Designing a helical minibinder against archaeal Cas2

A phenylalanine on a strand of the target, within reach of both helices of the starting binder, is the landmark of this site. Around it lie other nonpolar strand residues, bordered by polar and charged groups. The target is the CRISPR-associated endoribonuclease Cas2 from Archaea, and the binder is a 78-residue miniprotein. All structures and effects described here are model predictions, and none has been checked by experiment.

Target sequence: MFTLVIYDISDDRIRKRISDICKRFGLNRIQKSAFLGNITSSRRKELVRKLKRNLRGEGNIQVFVICKPGFSMREIIGEVEVFEDEDTIVI

Starting binder: MSRKQRLLREAFERFKERAEQNAEEHSREMERRLEERKRSGEGITEAELLREFILEFIERSKALQKQYREERRRILAS

Backbone model:
């Protein structure tokens, strides 16, 4: 099964960190801000946790699994979750 | 929770819902095209069809991100 990660991140440093995480988990860039790779469900869950920990400020990350012949949403990571955990982050 | 925070949460939840709907709709279209190819015995390869659908899916998913970003900007400016 293929994992697809698509992100929209404003801050250059955070965006680079997210892309580096995707690369370390074995995904390859296929477009601007889009990564694709064949990884296990266990590794994908670890990837999602790491992306959550590293997304700061304005932005979102969509994570999908591609099963023949379709797409299944696994997670959308965004600023609202950050606001709920910390009340000091205003974008 | 403030009104602005509530509106931002609602916008994010709408974004998630739209992303899920997009994935479901795209998957149904892909299934239909694969079945048509199988019945006709002609057309592009399965690998080529999947590639086209992944690229189109990414484009649609980025459009949803843009819609969410614009909605979020409007709320923050209010």
């Amino acid at each position: 099964m293929f994992t697809l990660v698509i992100y929209d991140i404003s801050d250059d440093r955070i965006r680079k960190r997210i892309s580096d995480i995707c690369k370390r988990f074995g995904l390859n860039r296929i477009q601007k801000s889009a990564f694709l790779g064949n990884i296990t469900s266990s590794r994908r869950k670890e990837l999602v946790r790491k992306l959550k920990r590293n997304l700061r400020g304005e932005g979102n990350i969509q994570v999908f699994v591609i099963c023949k012949p379709g797409f299944s949403m696994r997670e959308i990571i965004g600023e609202v979750e950050v606001f709920e955990d910390e009340d000091t982050i205003v974008i | 929770m403030s009104r602005k925070q509530r509106l931002l949460r609602e916008a994010f939840e709408r974004f998630k819902e739209r992303a899920e709907q997009n994935a479901e709709e795209h998957s149904r279209e892909m299934e239909r095209r694969l079945e048509e190819r199988k019945r006709s015995g002609e057309g592009i390869t399965e690998a080529e069809l999947l590639r086209e659908f992944i690229l189109e899916f990414i484009e649609r998913s980025k459009a949803l991100q843009k819609q969410y970003r614009e909605e979020r900007r409007r709320i923050l400016a209010s």

Each trial makes substitutions in the template, the best design so far, and is compared with it. Substituted residues always belong to the binder.

Trial 1. Changing Arg9 to Leu, Glu31 to Asp and Ile58 to Met makes the design rank far worse, with no reliable placement on the target. In the template, Ile58 of the second helix rests on target Leu4, Ile6, Ile30 and Ala34, while Arg9 grazes target Val80 and Glu31 meets target Pro69. The longer methionine may fit the nonpolar patch poorly, although the three changes cannot be separated.

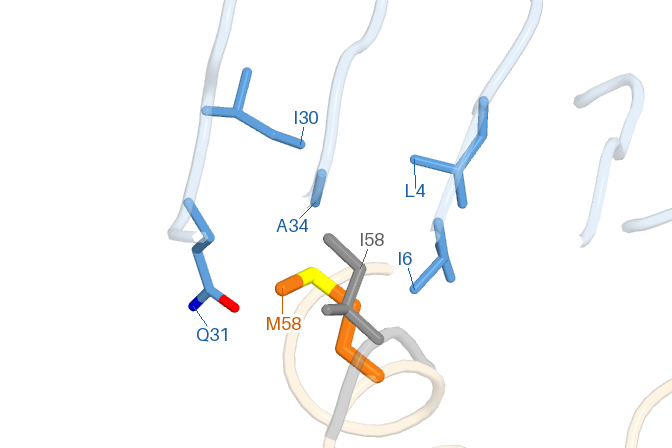
Ile58 to Met, overlaid on the template's pose near target Leu4, Ile6, Ile30 and Ala34, with the old side chain gray, the new one orange and target residues blue. Each close-up shows one of several predicted models, with close polar atoms joined by dashes; only those that persist from model to model count as bonds in the text.

Trial 2. With Ala23 to Val, His26 to Gly and Ile58 to Val, predicted affinity rises. Val23, in the first helix, keeps alanine's contacts with target Phe64 and Phe71 and offers them more nonpolar surface. Gly26 gives up histidine's contact with target Phe71, which binder Phe53 now reaches. Val58 loses target Ile30 but retains Leu4, Ile6 and Ala34. The helices may settle better with this redistribution of bulk, and all three substitutions enter the template.

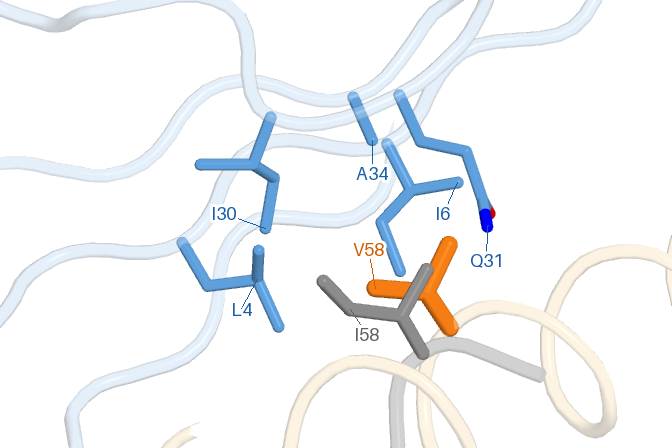
Ile58 to Val, beside target Leu4, Ile6, Ile30, Gln31 and Ala34.

Trial 3. The combination of Leu8 to Ser, Glu20 to Pro and Tyr68 to Asn ranks far worse and yields no dependable complex. Leu8 only brushes target Phe83, Tyr68 brushes target Asn60 and Glu79, and Glu20 has no stable partner, so the old contacts explain little. Proline in the middle of the first helix may disrupt the fold itself.

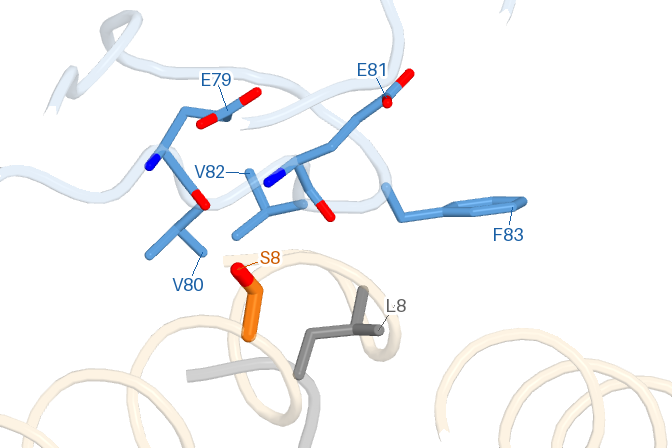
Leu8 to Ser, overlaid on the template's pose beside target Glu79 through Phe83.

Trial 4. Predicted affinity falls sharply with Phe57 to Tyr and Val58 to Leu. Phe57 lies against target Leu4, Phe64 and Phe71; tyrosine keeps only Phe64 of these, meets Ile6 and forms a hydrogen bond with target Gln62. Leu58 trades target Leu4 for Gln31, and binder Glu59 and Lys62 lose their hydrogen bonds to the target. The new polar bond apparently does not repay the disturbed packing.

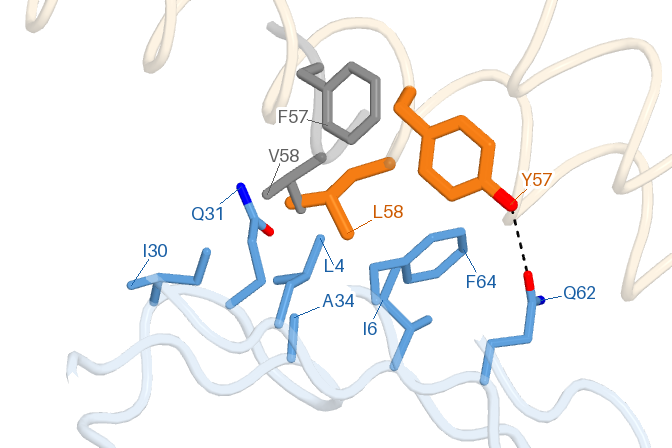
Phe57 to Tyr and Val58 to Leu, with target Leu4, Ile6, Gln31, Ala34, Gln62 and Phe64.

Trial 5. The design carrying Glu31 to Gln and Ser61 to Thr ranks better. Ser61, in the second helix, only skims target Ile6, Gln62 and Phe64, whereas threonine, with its extra methyl group, packs against Ile6. Gln31 lightly touches target Pro69, where glutamate had no lasting contact, and binder Ala19 and Glu46 gain target Met73 and Lys68, respectively. Closer packing at position 61 is a plausible contributor, though not isolated. Both substitutions are carried forward.

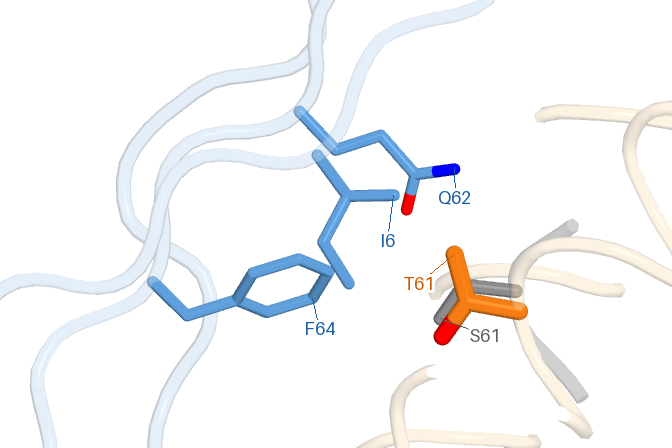
Ser61 to Thr, beside target Ile6, Gln62 and Phe64.

Trial 6. Phe12 to Trp, Gly26 to Ser and Lys38 to Arg leave the ranking about level, so the template stands. Phe12 contacts target Gly78, and the larger indole also spreads over Asn60, Ile76 and Glu79. Ser26, like glycine, finds no steady partner. Arg38 approaches the like charge of target Lys68, whose contact with binder Glu46 disappears, so gains and losses may cancel.

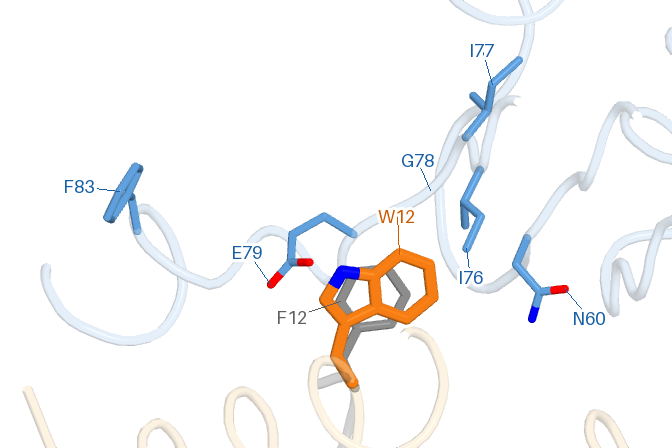
Phe12 to Trp, among target Asn60, Ile76, Gly78 and Glu79.

Trial 7. Introducing Val23 to Leu, Ile54 to Arg and Glu59 to Ile gives a far worse ranking and no credible pose. Val23 had nestled among target Phe64, Phe71, Ser72 and Met73, Ile54 had covered target Leu4 and Ile66, and Glu59 had just reached target Gln31. Placing a long, charged arginine on nonpolar surface is a likely liability, and leucine may add crowding.

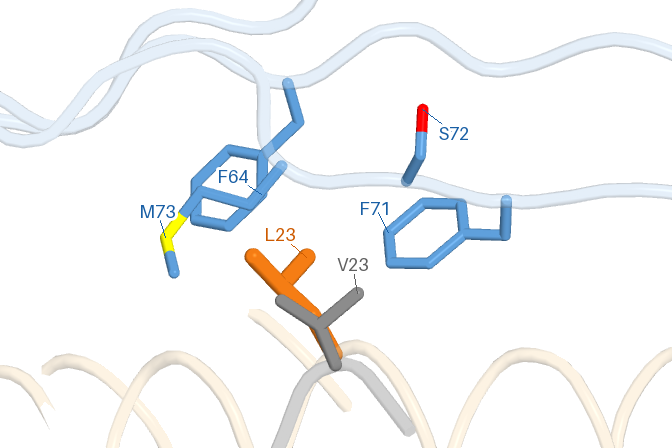
Val23 to Leu, overlaid on the template's pose near target Phe64, Phe71, Ser72 and Met73.

Trial 8. Predicted affinity falls with Val23 to Leu, Glu46 to Ser and Gln65 to Asn. Leu23 keeps both target phenylalanines but exchanges Ser72 and Met73 for Arg74. Ser46 cannot replace glutamate's salt bridge to target Lys68. The shorter Asn65 still meets target Asp8, but its hydrogen bond goes to target Gln62 instead of Asn60. Any of these could contribute.

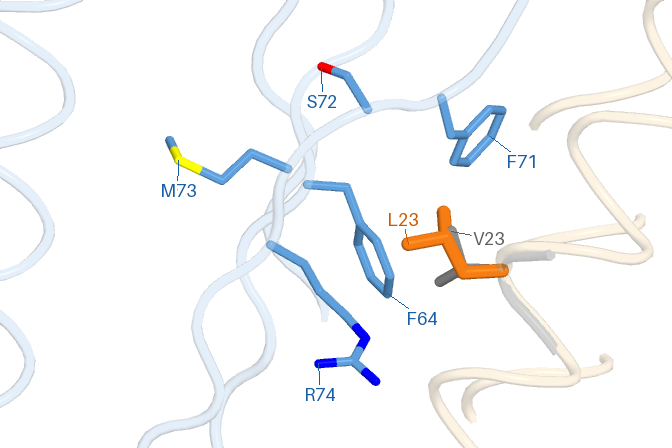
Val23 to Leu, with target Phe64, Phe71, Ser72, Met73 and Arg74.

Trial 9. Pairing Phe12 to Trp with Ser27 to Thr leaves predicted affinity essentially unchanged. Tryptophan extends beyond target Gly78 to Asn60, Ile76 and Ile77. Where serine hardly reached target Gly70 and Phe71, Thr27 rests on the former and hydrogen-bonds to the backbone of the latter. These added contacts bring no evident benefit, and the template is retained.

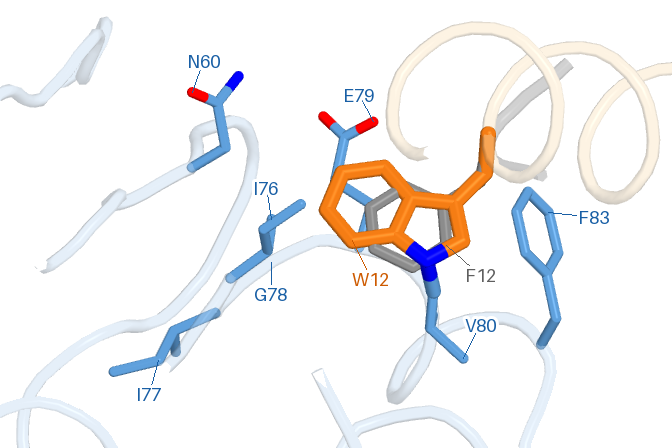
Phe12 to Trp, beside target Asn60, Ile76, Ile77 and Gly78.

Trial 10. Replacing Met30 with Tyr and Gln65 with Trp ranks far worse. Flexible Met30 lies on target Gly70 and Phe71, whereas tyrosine merely grazes Pro69. Trp65 contacts target Asp8, Asn60 and Glu79, but its hydrogen bond goes to Asp8 in place of glutamine's bond to Asn60. The binder shifts, losing contacts with target Ile76 and Lys68, which suggests that one or both rings are hard to accommodate.

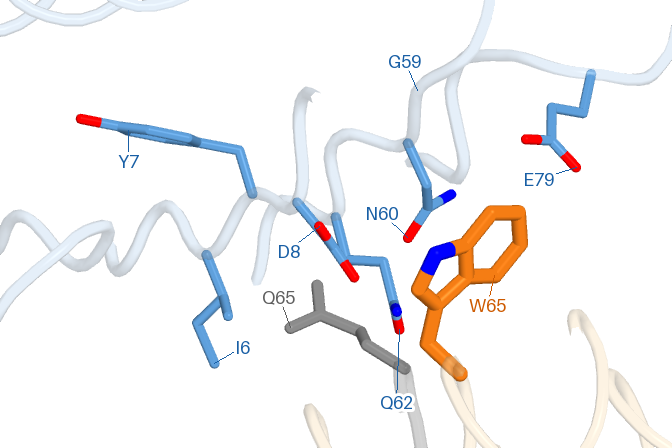
Gln65 to Trp, near target Asp8, Asn60, Gln62 and Glu79.

Trial 11. Phe12 to Trp together with Ala19 to Ser ranks on a par with the template and is not adopted. The indole adds target Asn60, Ile76 and Val80 to the Gly78 contact. Ser19 swaps alanine's packing on target Met73 for a hydrogen bond to target Gln62, apparently an even exchange.

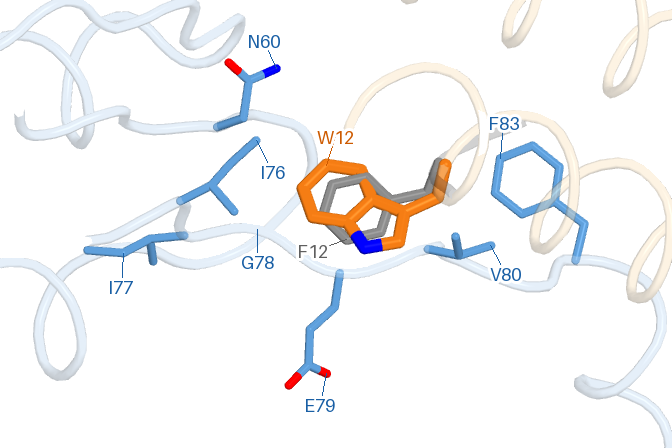
Phe12 to Trp, with target Asn60, Ile76, Gly78 and Val80.

Trial 12. Predicted affinity holds steady with Phe12 to Leu and Lys16 to Gln. Leu12 leaves target Gly78 and only skims Val90 and Ile91, while Gln16 loosens lysine's contact with target Ile76. This part of the first helix seems to contribute little, although a new salt bridge from binder Arg73 to target Glu58 may compensate. The template stays.

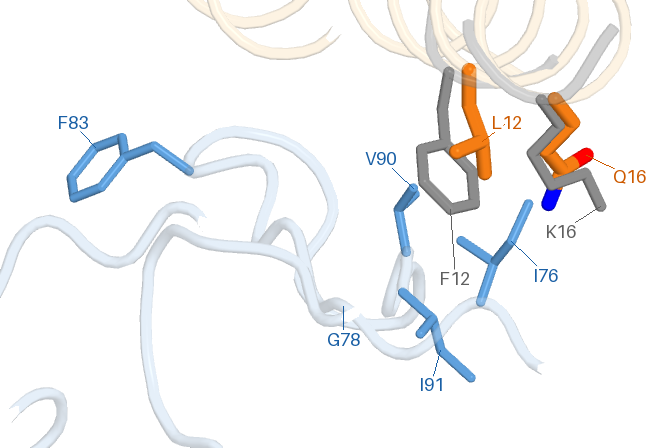
Phe12 to Leu and Lys16 to Gln, near target Ile76, Gly78, Val90 and Ile91.

Trial 13. Arg9 to Ala and Ser27 to Thr make no appreciable difference to the ranking, and neither is kept. Position 9 has no stable target contact before or after. Thr27 loses serine's faint contact with target Gly70 and Phe71, so the hydrogen bond seen in trial 9 is not a dependable feature.

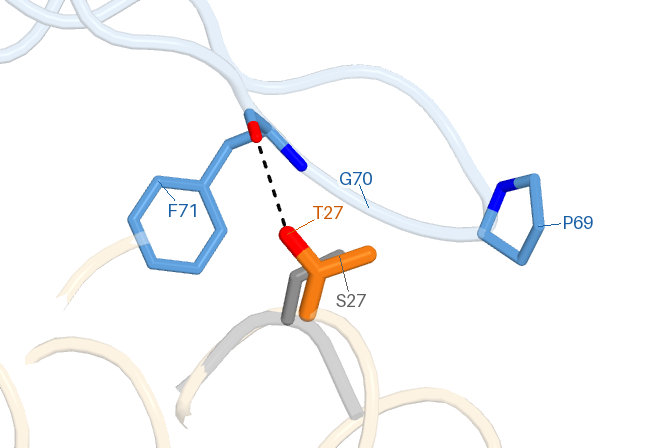
Ser27 to Thr, beside target Pro69, Gly70 and Phe71.

Trial 14. With Phe12 to Met, Phe53 to Pro and Phe57 to Ile, predicted affinity falls steeply. Pro53 loses the ring's contact with target Phe71 and probably strains the second helix. Ile57 only brushes target Leu4 and Ile66, whereas phenylalanine spanned Leu4, Ile6, Phe64 and Phe71. The binder moves, and Met12 meets target Val90 rather than Gly78. Dismantling the aromatic cluster is a likely cause.

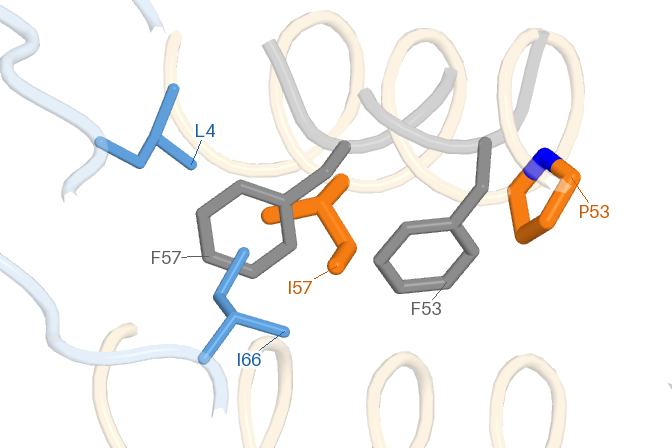
Phe57 to Ile and Phe53 to Pro, with the template overlaid on the new pose near target Leu4 and Ile66.

Trial 15. The variant with Phe12 to Ile and Ile54 to Trp ranks worse. Ile12 moves from target Gly78 to Phe83. Trp54 keeps target Leu4 and Ile66 and adds Phe71, yet binder Lys62 loses its hydrogen bond to target Gln31 and Arg72 its packing on target Glu58. The bulky indole may displace the helix enough to weaken these more distant interactions.

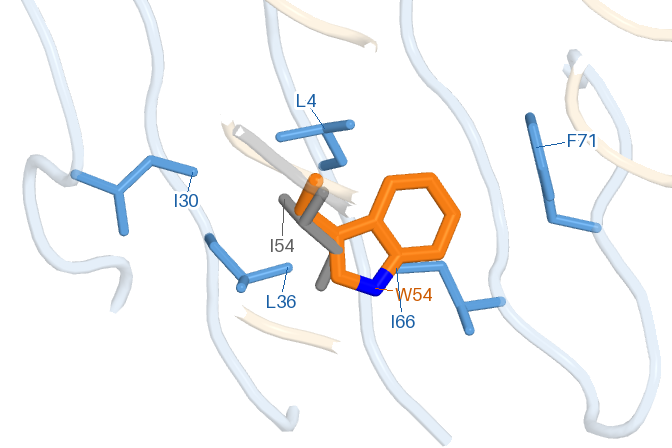
Ile54 to Trp, among target Leu4, Ile30, Leu36, Ile66 and Phe71.

Trial 16. Gln5 to Leu, Glu20 to Asn and Gln65 to Arg together rank far worse, and no reliable pose emerges. Leucine cannot make Gln5's hydrogen bond to the backbone of target Phe83, and asparagine is shorter and less helix-friendly than Glu20, which touches target Met73. Arginine might seem to suit target Asp8, but binder Arg69 already pairs with it, and glutamine's bond to target Asn60 is put at risk. Which change matters most is unresolved.

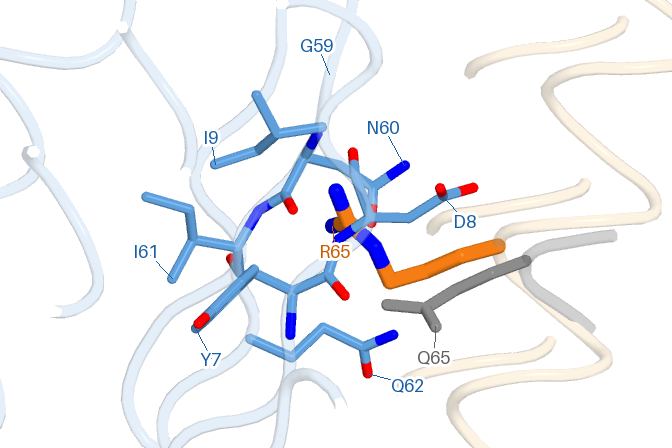
Gln65 to Arg, overlaid on the template's pose near target Asp8, Asn60 and Gln62.

Trial 17. The ranking barely moves with Met30 to Ile and Lys62 to Gln, leaving the template in place. Ile30 loses methionine's contacts with target Gly70 and Phe71, which therefore seem dispensable. Binder Gln62 drops lysine's hydrogen bond to target Gln31 but preserves the one to the backbone of target Lys32, suggesting that a neutral donor suffices.

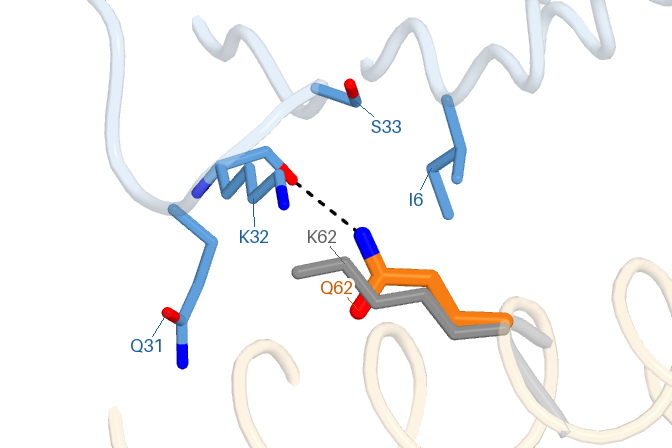
Lys62 to Gln, beside target Ile6, Gln31, Lys32 and Ser33.

Trial 18. Phe12 to Tyr and Arg72 to Lys give much the same predicted affinity and are not retained. Tyr12 adds target Glu79, Val80 and Ile91 to the Gly78 contact. Arg72 forms salt bridges with target Glu58 and Glu79; lysine keeps the first and hydrogen-bonds to the backbone of target Ile91. Either cation appears adequate at this acidic edge.

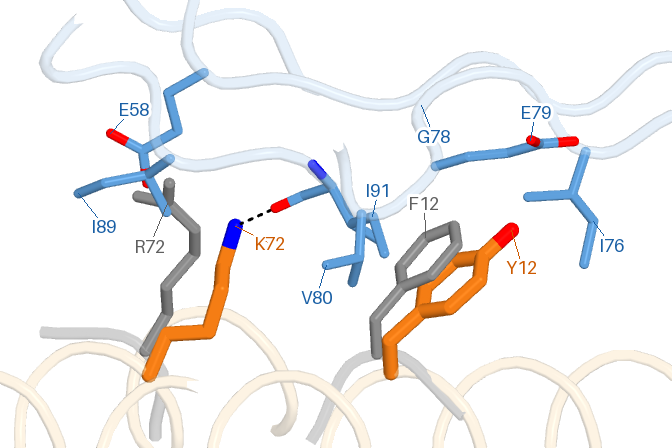
Phe12 to Tyr and Arg72 to Lys, with target Glu58, Gly78, Glu79, Val80 and Ile91.

The best design overall comes from trial 5 and combines Ala23 to Val, His26 to Gly, Glu31 to Gln, Ile58 to Val and Ser61 to Thr. It ranks far better than the starting binder, and its interface is predicted with confidence.

Final binder: MSRKQRLLREAFERFKERAEQNVEEGSREMQRRLEERKRSGEGITEAELLREFILEFVERTKALQKQYREERRRILAS

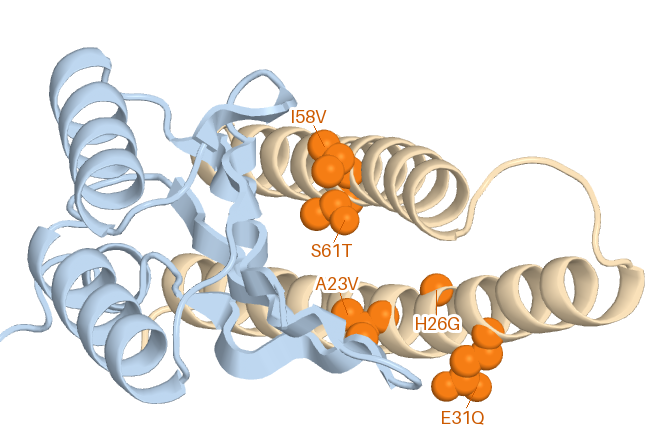
The final complex, with the target pale blue, the binder pale orange and side chains that differ from the start shown as orange spheres.

The predictions favor a closely fitted nonpolar core over target Leu4, Ile6, Phe64, Ile66 and Phe71. On the binder, this means phenylalanine at 53 and 57, isoleucine at 54, and compact, β-branched side chains at 23, 58 and 61 (Val, Val and Thr). Around that core, they favor glutamine at 65 for target Asn60, a hydrogen-bond donor at 62 for the backbone of target Lys32, and complementary charges: binder Glu46 for target Lys68, Arg69 for target Asp8, and a cation at 72 for target Glu58. Binder position 12 accepts Phe, Trp, Tyr or Leu with no clear advantage to any. Because the substitutions come in groups, individual preferences remain inferences, but the predictions argue against proline within either helix, charge or extra bulk at 54, longer side chains at 23 and 58, and replacement of Phe57 or Gln65.